The target is a chromosomal replication initiator DnaA C-terminal domain-containing protein from Prokaryotic dsDNA virus sp.

Target sequence: MIQKEINKIKFIAEQYLDIPLGSIDGEKRTRDISLARMVVGAFIICDLDISIGKACKLLNRDRTSFYFYQKKYKEYMSDCKIYPEYIELYNFIHDTYMNDQKSLLKDANTKNWLYKLETVKNHQKIIDRKMKQIEKEAKMLGI

Starting nanobody, numbered sequentially along the chain: QVQLVESGGGLVQPGRSLRLSCAASGYTGKIRYMAWYRQAPGKQRELVASILRNGLTNYADSVKGRFTISRDNGKNTVYLQMNSLKPEDTAVYYCNVAANLYWGQGTQVTVSS

Predicted starting complex, target first:
Amino acid sequence: MIQKEINKIKFIAEQYLDIPLGSIDGEKRTRDISLARMVVGAFIICDLDISIGKACKLLNRDRTSFYFYQKKYKEYMSDCKIYPEYIELYNFIHDTYMNDQKSLLKDANTKNWLYKLETVKNHQKIIDRKMKQIEKEAKMLGI
Amino acid sequence: QVQLVESGGGLVQPGRSLRLSCAASGYTGKIRYMAWYRQAPGKQRELVASILRNGLTNYADSVKGRFTISRDNGKNTVYLQMNSLKPEDTAVYYCNVAANLYWGQGTQVTVSS
Repeated sequence: MIQKEINKIKFIAEQYLDIPLGSIDGEKRTRDISLARMVVGAFIICDLDISIGKACKLLNRDRTSFYFYQKKYKEYMSDCKIYPEYIELYNFIHDTYMNDQKSLLKDANTKNWLYKLETVKNHQKIIDRKMKQIEKEAKMLGI
Repeated sequence: QVQLVESGGGLVQPGRSLRLSCAASGYTGKIRYMAWYRQAPGKQRELVASILRNGLTNYADSVKGRFTISRDNGKNTVYLQMNSLKPEDTAVYYCNVAANLYWGQGTQVTVSS
């Protein structure tokens, strides 16, 4: 139930930034993806008042990440000149999620299946990397 | 200095059409969010329609099927095609970019016999 709400927030951020679905949950650390993670994390703990412990489980990220998100929330929200794009994304997420903008959120519900698929794809990438490392180690041992 | 120049408002009879335009200049980077809001006398400003850079749109229920928002990313311009206009569409229409950060001065739309 609450995971569906978190998926909506991630979808809103990914659509706003025009980045691929599942980018927030993936491995890449581009500027836009890092921005999306930071704002989504801050929104969940600062606006929705979800505990850091619960947020760690919902976003699969360490407590250290959320302390960083909270620190940056305080810094960037204090002065709109520091990082204007942060505030733009935060405002968009807030307005879209809190005001239930129907057409975008219809897409979020339809896309929940795609979030599941992207999770499986990310796990497969991790498995593939481990397989390649095992093969490399076998070569070094002459097996 | 972000500047928003709105045009296309006016006085029209019910059932007629208008097309609003808003050109943004002076914005650094990509304008990801563009929108039209409206405010009738004595009422709060309300969202009419919004559009993201990727083309996704959102409409107020009161205008669905009658109004169409579009944008030209090369010109940083957002449009509102308003068909089948009703007296209740009478308002000052405001262009908004960057999720409530920048606002136009407004253009009057009056739908009256």

Every structure and outcome here is computed rather than measured, so any statement about binding is a prediction.

Problem: What happens with serine in place of the binder's Asn54 and methionine in place of Leu101? Asn54 hydrogen-bonds to target Gln15 and lies against Asp18, while Leu101 rests on target Ile87 and Glu88.

Solution: The pair comes out ahead in the prediction and becomes the incumbent, the best design so far. Ser54 only grazes target Asp18, and Met101 rests on Ile87. The thinner contacts do not explain the gain.

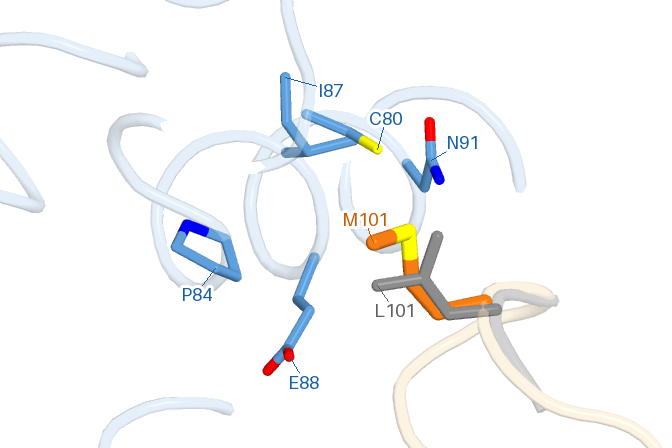
Methionine in place of Leu101 near target Ile87 and Glu88, with the old side chain gray, the new one orange and target residues blue. Throughout, dashed lines are the polar contacts of just the one model drawn; the text follows the consensus of the predictions, so the two can differ.

Problem: Met101 sits on target Ile87, and Tyr102 brushes target Glu88. How do proline in place of Met101 and glutamate in place of Tyr102 fare?

Solution: They fall far behind in the prediction, with no reliable placement on the target. Proline may distort CDR3, or the glutamate may repel target Glu88.

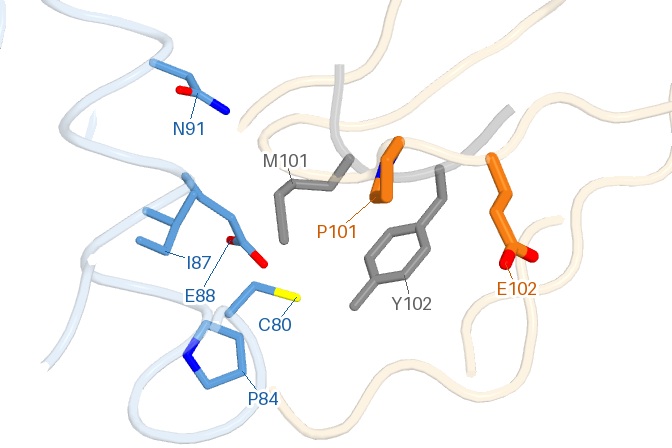
Pro101 and Glu102, overlaid on the earlier pose, near target Ile87 and Glu88.

Problem: What about lysine in place of Leu56 and valine in place of Ala99? Leu56 grazes target Gln15 and Leu104, while Ala99 contacts target Glu88 and Phe92 and makes a backbone hydrogen bond to Asn91.

Solution: Together they are predicted to be harmless, and the incumbent stays. Lys56 meets target Leu104 and forms a salt bridge with Asp107. Val99 touches target Asn91 and Phe92 but lacks the backbone bond, so gains and losses may cancel.

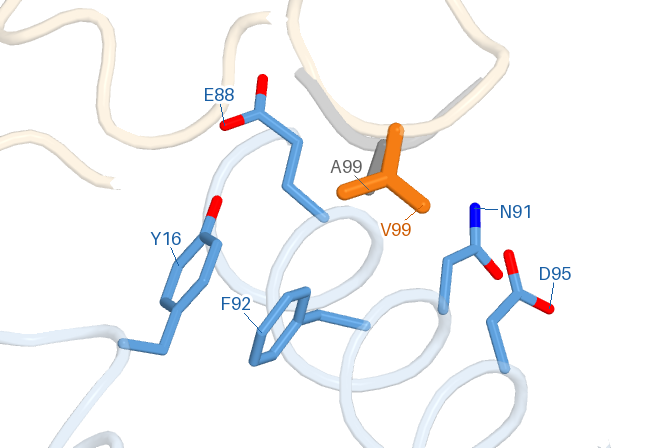
Valine in place of Ala99 near target Asn91 and Phe92.

Problem: Arg32 lies against target Tyr16 and Leu17, hydrogen-bonds to the Leu17 backbone and forms a salt bridge with target Asp32. Ser54 skims target Asp18. What follows from tyrosine in place of Arg32 and glycine in place of Ser54?

Solution: This step is predicted to be very harmful, leaving no dependable pose. The lost salt bridge is a plausible cause, though glycine could also loosen CDR2.

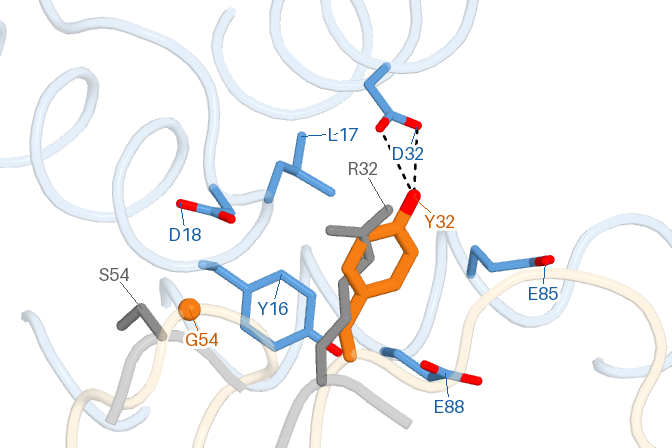
Tyr32 and Gly54 with target Tyr16, Leu17, Asp18 and Asp32.

Problem: Gly29 has no steady contact with the target. What does tyrosine in place of Gly29 do?

Solution: It comes out behind in the prediction and is dropped. The ring does reach target Pro84 and Glu85, so contacts alone do not account for the loss.

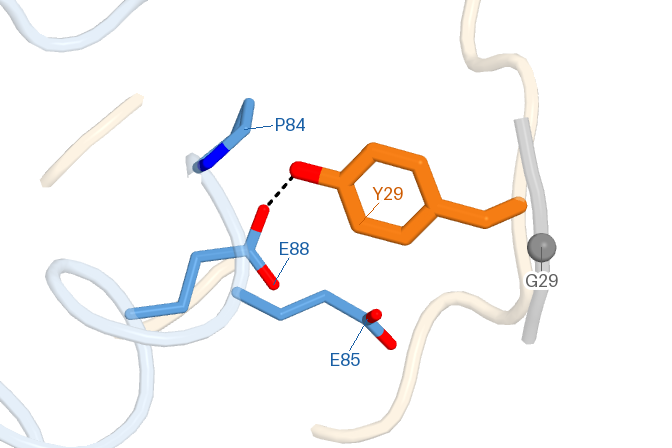
Tyrosine in place of Gly29 near target Pro84, Glu85 and Glu88.

Problem: How does tyrosine in place of Arg32 fare alongside arginine in place of Asn58? Arg32 holds target Tyr16, Leu17 and Asp32, and Asn58 hydrogen-bonds to target Gln101 and Ser103.

Solution: The prediction puts this variant far behind, without a trustworthy pose. Both variants carrying Tyr32 collapse, which suggests the arginine matters, although neither isolates it.

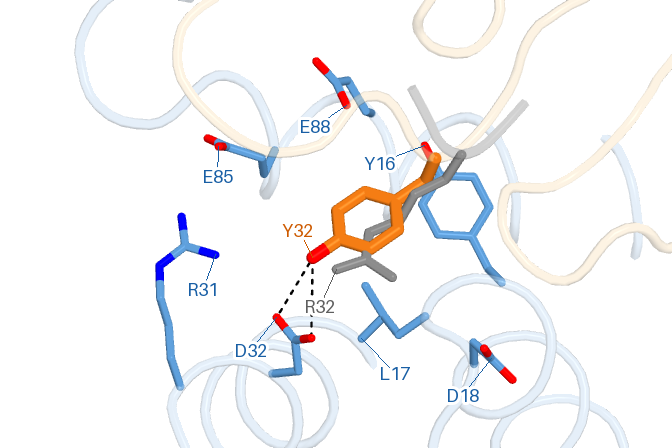
Tyrosine in place of Arg32 near target Tyr16, Leu17 and Asp32.

Problem: Leu52 nestles against target Gln15, Tyr16 and Phe92, and Met101 against target Ile87. What comes of glycine in place of Leu52 and isoleucine in place of Met101?

Solution: The swaps are predicted to be severely harmful, and no convincing complex emerges. Removing the leucine side chain probably leaves a hydrophobic gap, though branched isoleucine may also fit poorly.

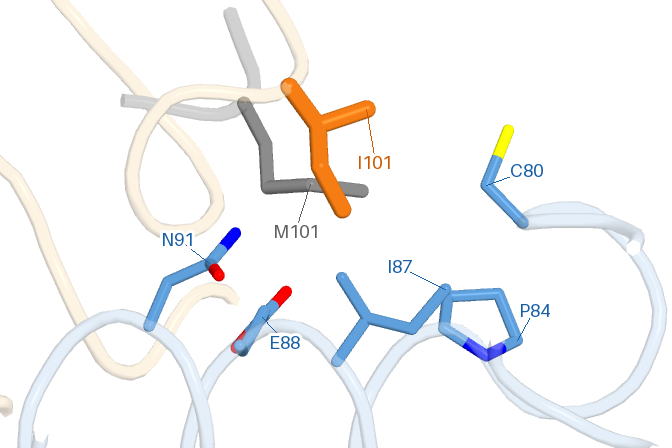
Isoleucine in place of Met101 near target Ile87 and Glu88.

Problem: What is the effect of aspartate in place of Tyr33 and histidine in place of Tyr102? Tyr33 leans on target Phe92, while Tyr102 just reaches target Glu88.

Solution: The design lands far behind in the prediction, with its placement unresolved. A charged carboxylate is probably a poor partner for the phenylalanine ring, but the histidine may contribute too.

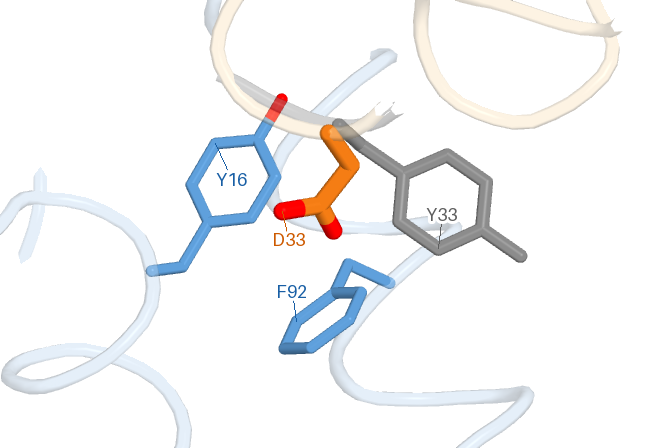
Aspartate in place of Tyr33, overlaid on the earlier pose, near target Tyr16 and Phe92.

Problem: Ala98 sits against target Glu88. What happens with asparagine in place of Ala98?

Solution: This single swap is predicted to be very harmful. Asn98 gains a hydrogen bond to target Glu88, but Ala99 loses its bond to target Asn91, and Asn58 its bond to target Ser103. The larger side chain seems to nudge the binder out of position.

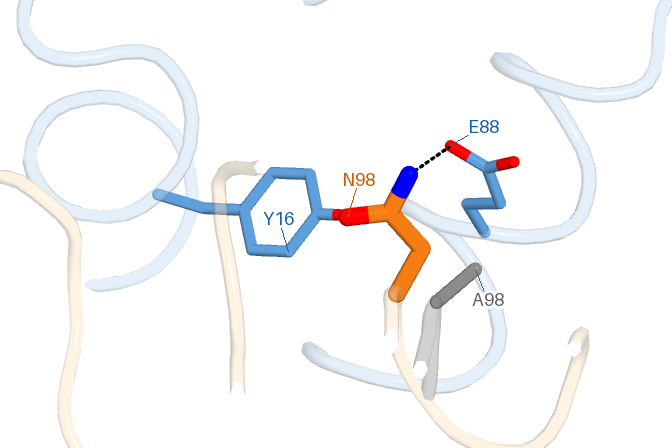
Asparagine in place of Ala98 near target Tyr16 and Glu88.

Problem: Tyr27 hydrogen-bonds to target Glu88, and Asn58 to target Gln101 and Ser103. How do histidine in place of Tyr27 and serine in place of Asn58 compare?

Solution: They come out behind in the prediction. His27 keeps the bond to target Glu88, whereas Ser58 trades both of its bonds for contact with target Leu104. Serine may be too short, though the swaps cannot be separated.

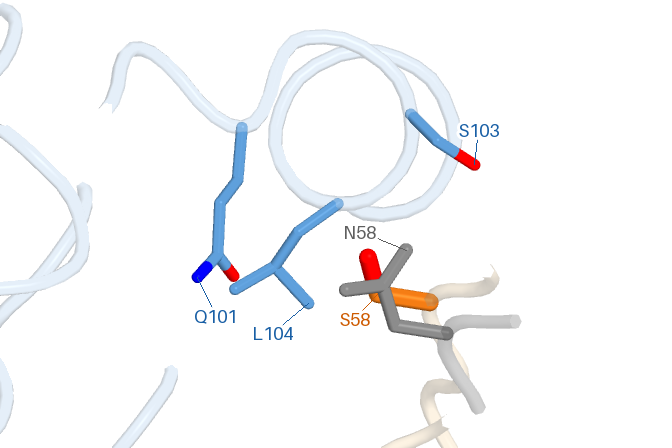
Serine in place of Asn58 near target Gln101, Ser103 and Leu104.

Problem: What about tyrosine in place of Gly29 together with glycine in place of Ala98? Gly29 has no regular partner, and Ala98 presses on target Glu88.

Solution: The combination is predicted to be helpful and becomes the incumbent. Tyr29 covers target Pro84, Glu85 and Glu88 and now hydrogen-bonds to Glu88, which Gly98 hardly touches. Since Tyr29 alone fell behind, glycine may make room for it to engage the glutamate. Gly98 is never tested alone.

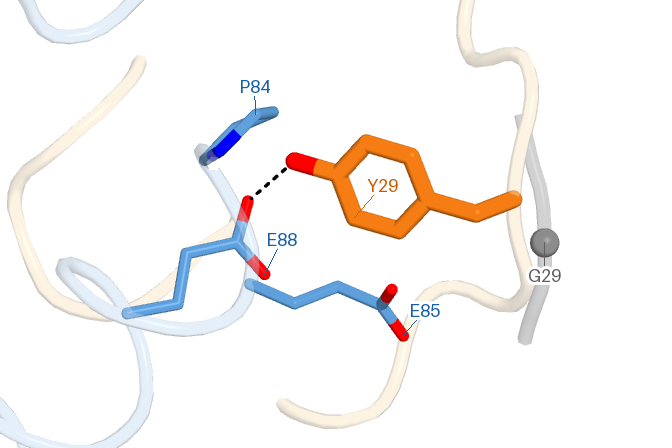
Tyrosine in place of Gly29 beside target Pro84, Glu85 and Glu88.

Problem: Leu56 makes only glancing contact with target Gln15. What does lysine in place of Leu56 do by itself?

Solution: It comes out ahead in the prediction and joins the incumbent. Lys56 hydrogen-bonds to target Gln15, so a long polar side chain seems to suit this spot. Its earlier neutral outcome came with Val99 and a different incumbent.

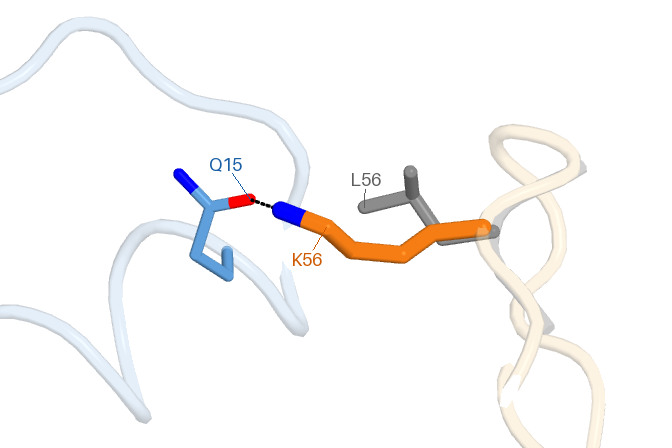
Lysine in place of Leu56 near target Gln15.

Problem: Lys56 bonds to target Gln15, while Ala99 touches target Asn91 and Phe92 and bonds to Asn91 through its backbone. What follows from glutamine in place of both Lys56 and Ala99?

Solution: The step is predicted to be harmful. Those contacts all survive, and Gln99 adds a hydrogen bond to target Asp95, leaving the decline unexplained. Lost positive charge or added bulk could be responsible.

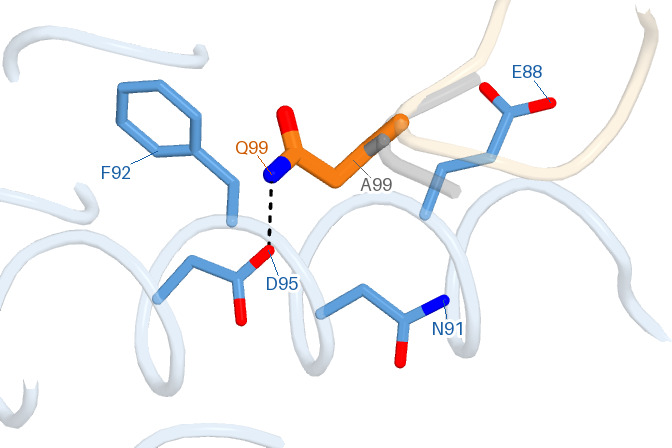
Glutamine in place of Ala99 near target Asn91, Phe92 and Asp95.

Problem: How do tyrosine in place of Leu52 and methionine in place of Lys56 fare? Leu52 lies against target Tyr16 and Phe92, and Lys56 bonds to target Gln15.

Solution: They finish far behind in the prediction. Tyr52 keeps leucine's partners, but Met56 touches target Gln15 without a hydrogen bond. Ala99 loses its bond to target Asn91, and the binder's Arg32 nears the like-charged target Arg31 while gaining a salt bridge to Glu85. The bulky ring may shift the whole interface.

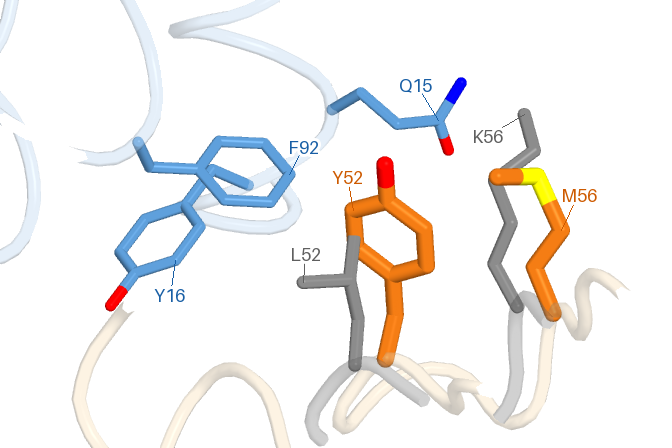
Tyr52 and Met56 with target Gln15, Tyr16 and Phe92.

Problem: Leu52 contacts target Tyr16 and Phe92, and Gly98 skims target Glu88 and Asn91. What happens with valine in place of Leu52 and lysine in place of Gly98?

Solution: The pair is predicted to be very harmful, yielding no credible pose. Lysine probably crowds position 98, as asparagine seemed to, and valine may fall short of the target's rings.

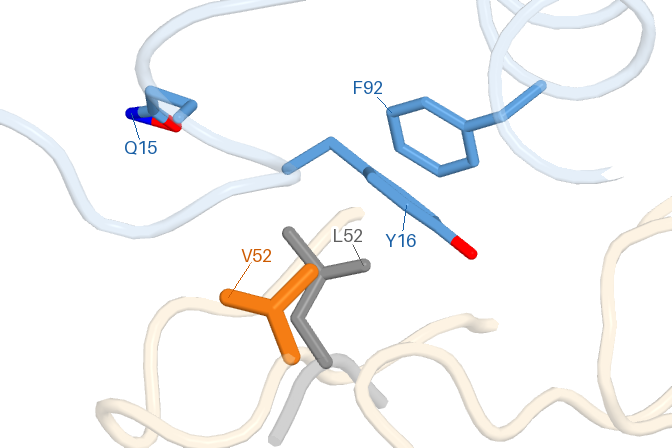
Valine in place of Leu52 near target Gln15, Tyr16 and Phe92.

The best design carries Tyr29, Ser54, Lys56, Gly98 and Met101. It comes out far ahead of the start in the prediction, with a confidently modelled interface.

Final sequence: QVQLVESGGGLVQPGRSLRLSCAASGYTYKIRYMAWYRQAPGKQRELVASILRSGKTNYADSVKGRFTISRDNGKNTVYLQMNSLKPEDTAVYYCNVGANMYWGQGTQVTVSS

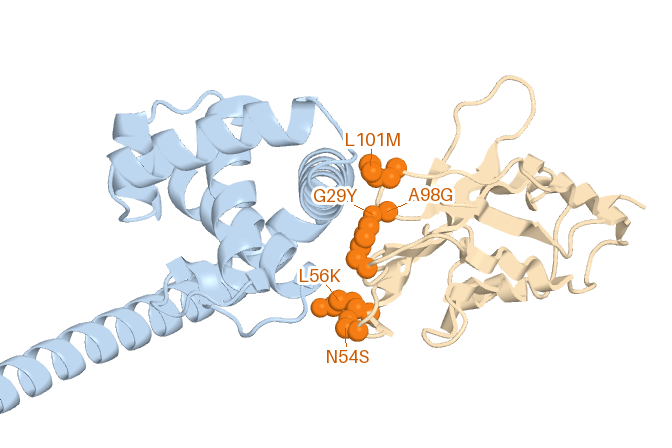
The final complex, with the target pale blue, the binder pale orange and the changed side chains as orange spheres.

Against this target, the predictions favor hydrogen-bonding tyrosines at binder positions 27 and 29 for target Glu88, provided Tyr29 comes with glycine at 98. They favor keeping Arg32 for the target's Asp32 and Leu17 backbone, and Tyr33 and Leu52 for the aromatic patch around target Phe92. Lys56 supplies a polar partner for target Gln15, and small Ser54 sits against target Asp18. In CDR3, Ala99 bonds to target Asn91, Asn100 bonds to Asp95, and Met101 offers a hydrophobic surface to Ile87.

The predictions argue against enlarging position 98. They also disfavor replacing Arg32, Tyr33 or Leu52, or placing proline at 101, although that evidence comes from paired swaps.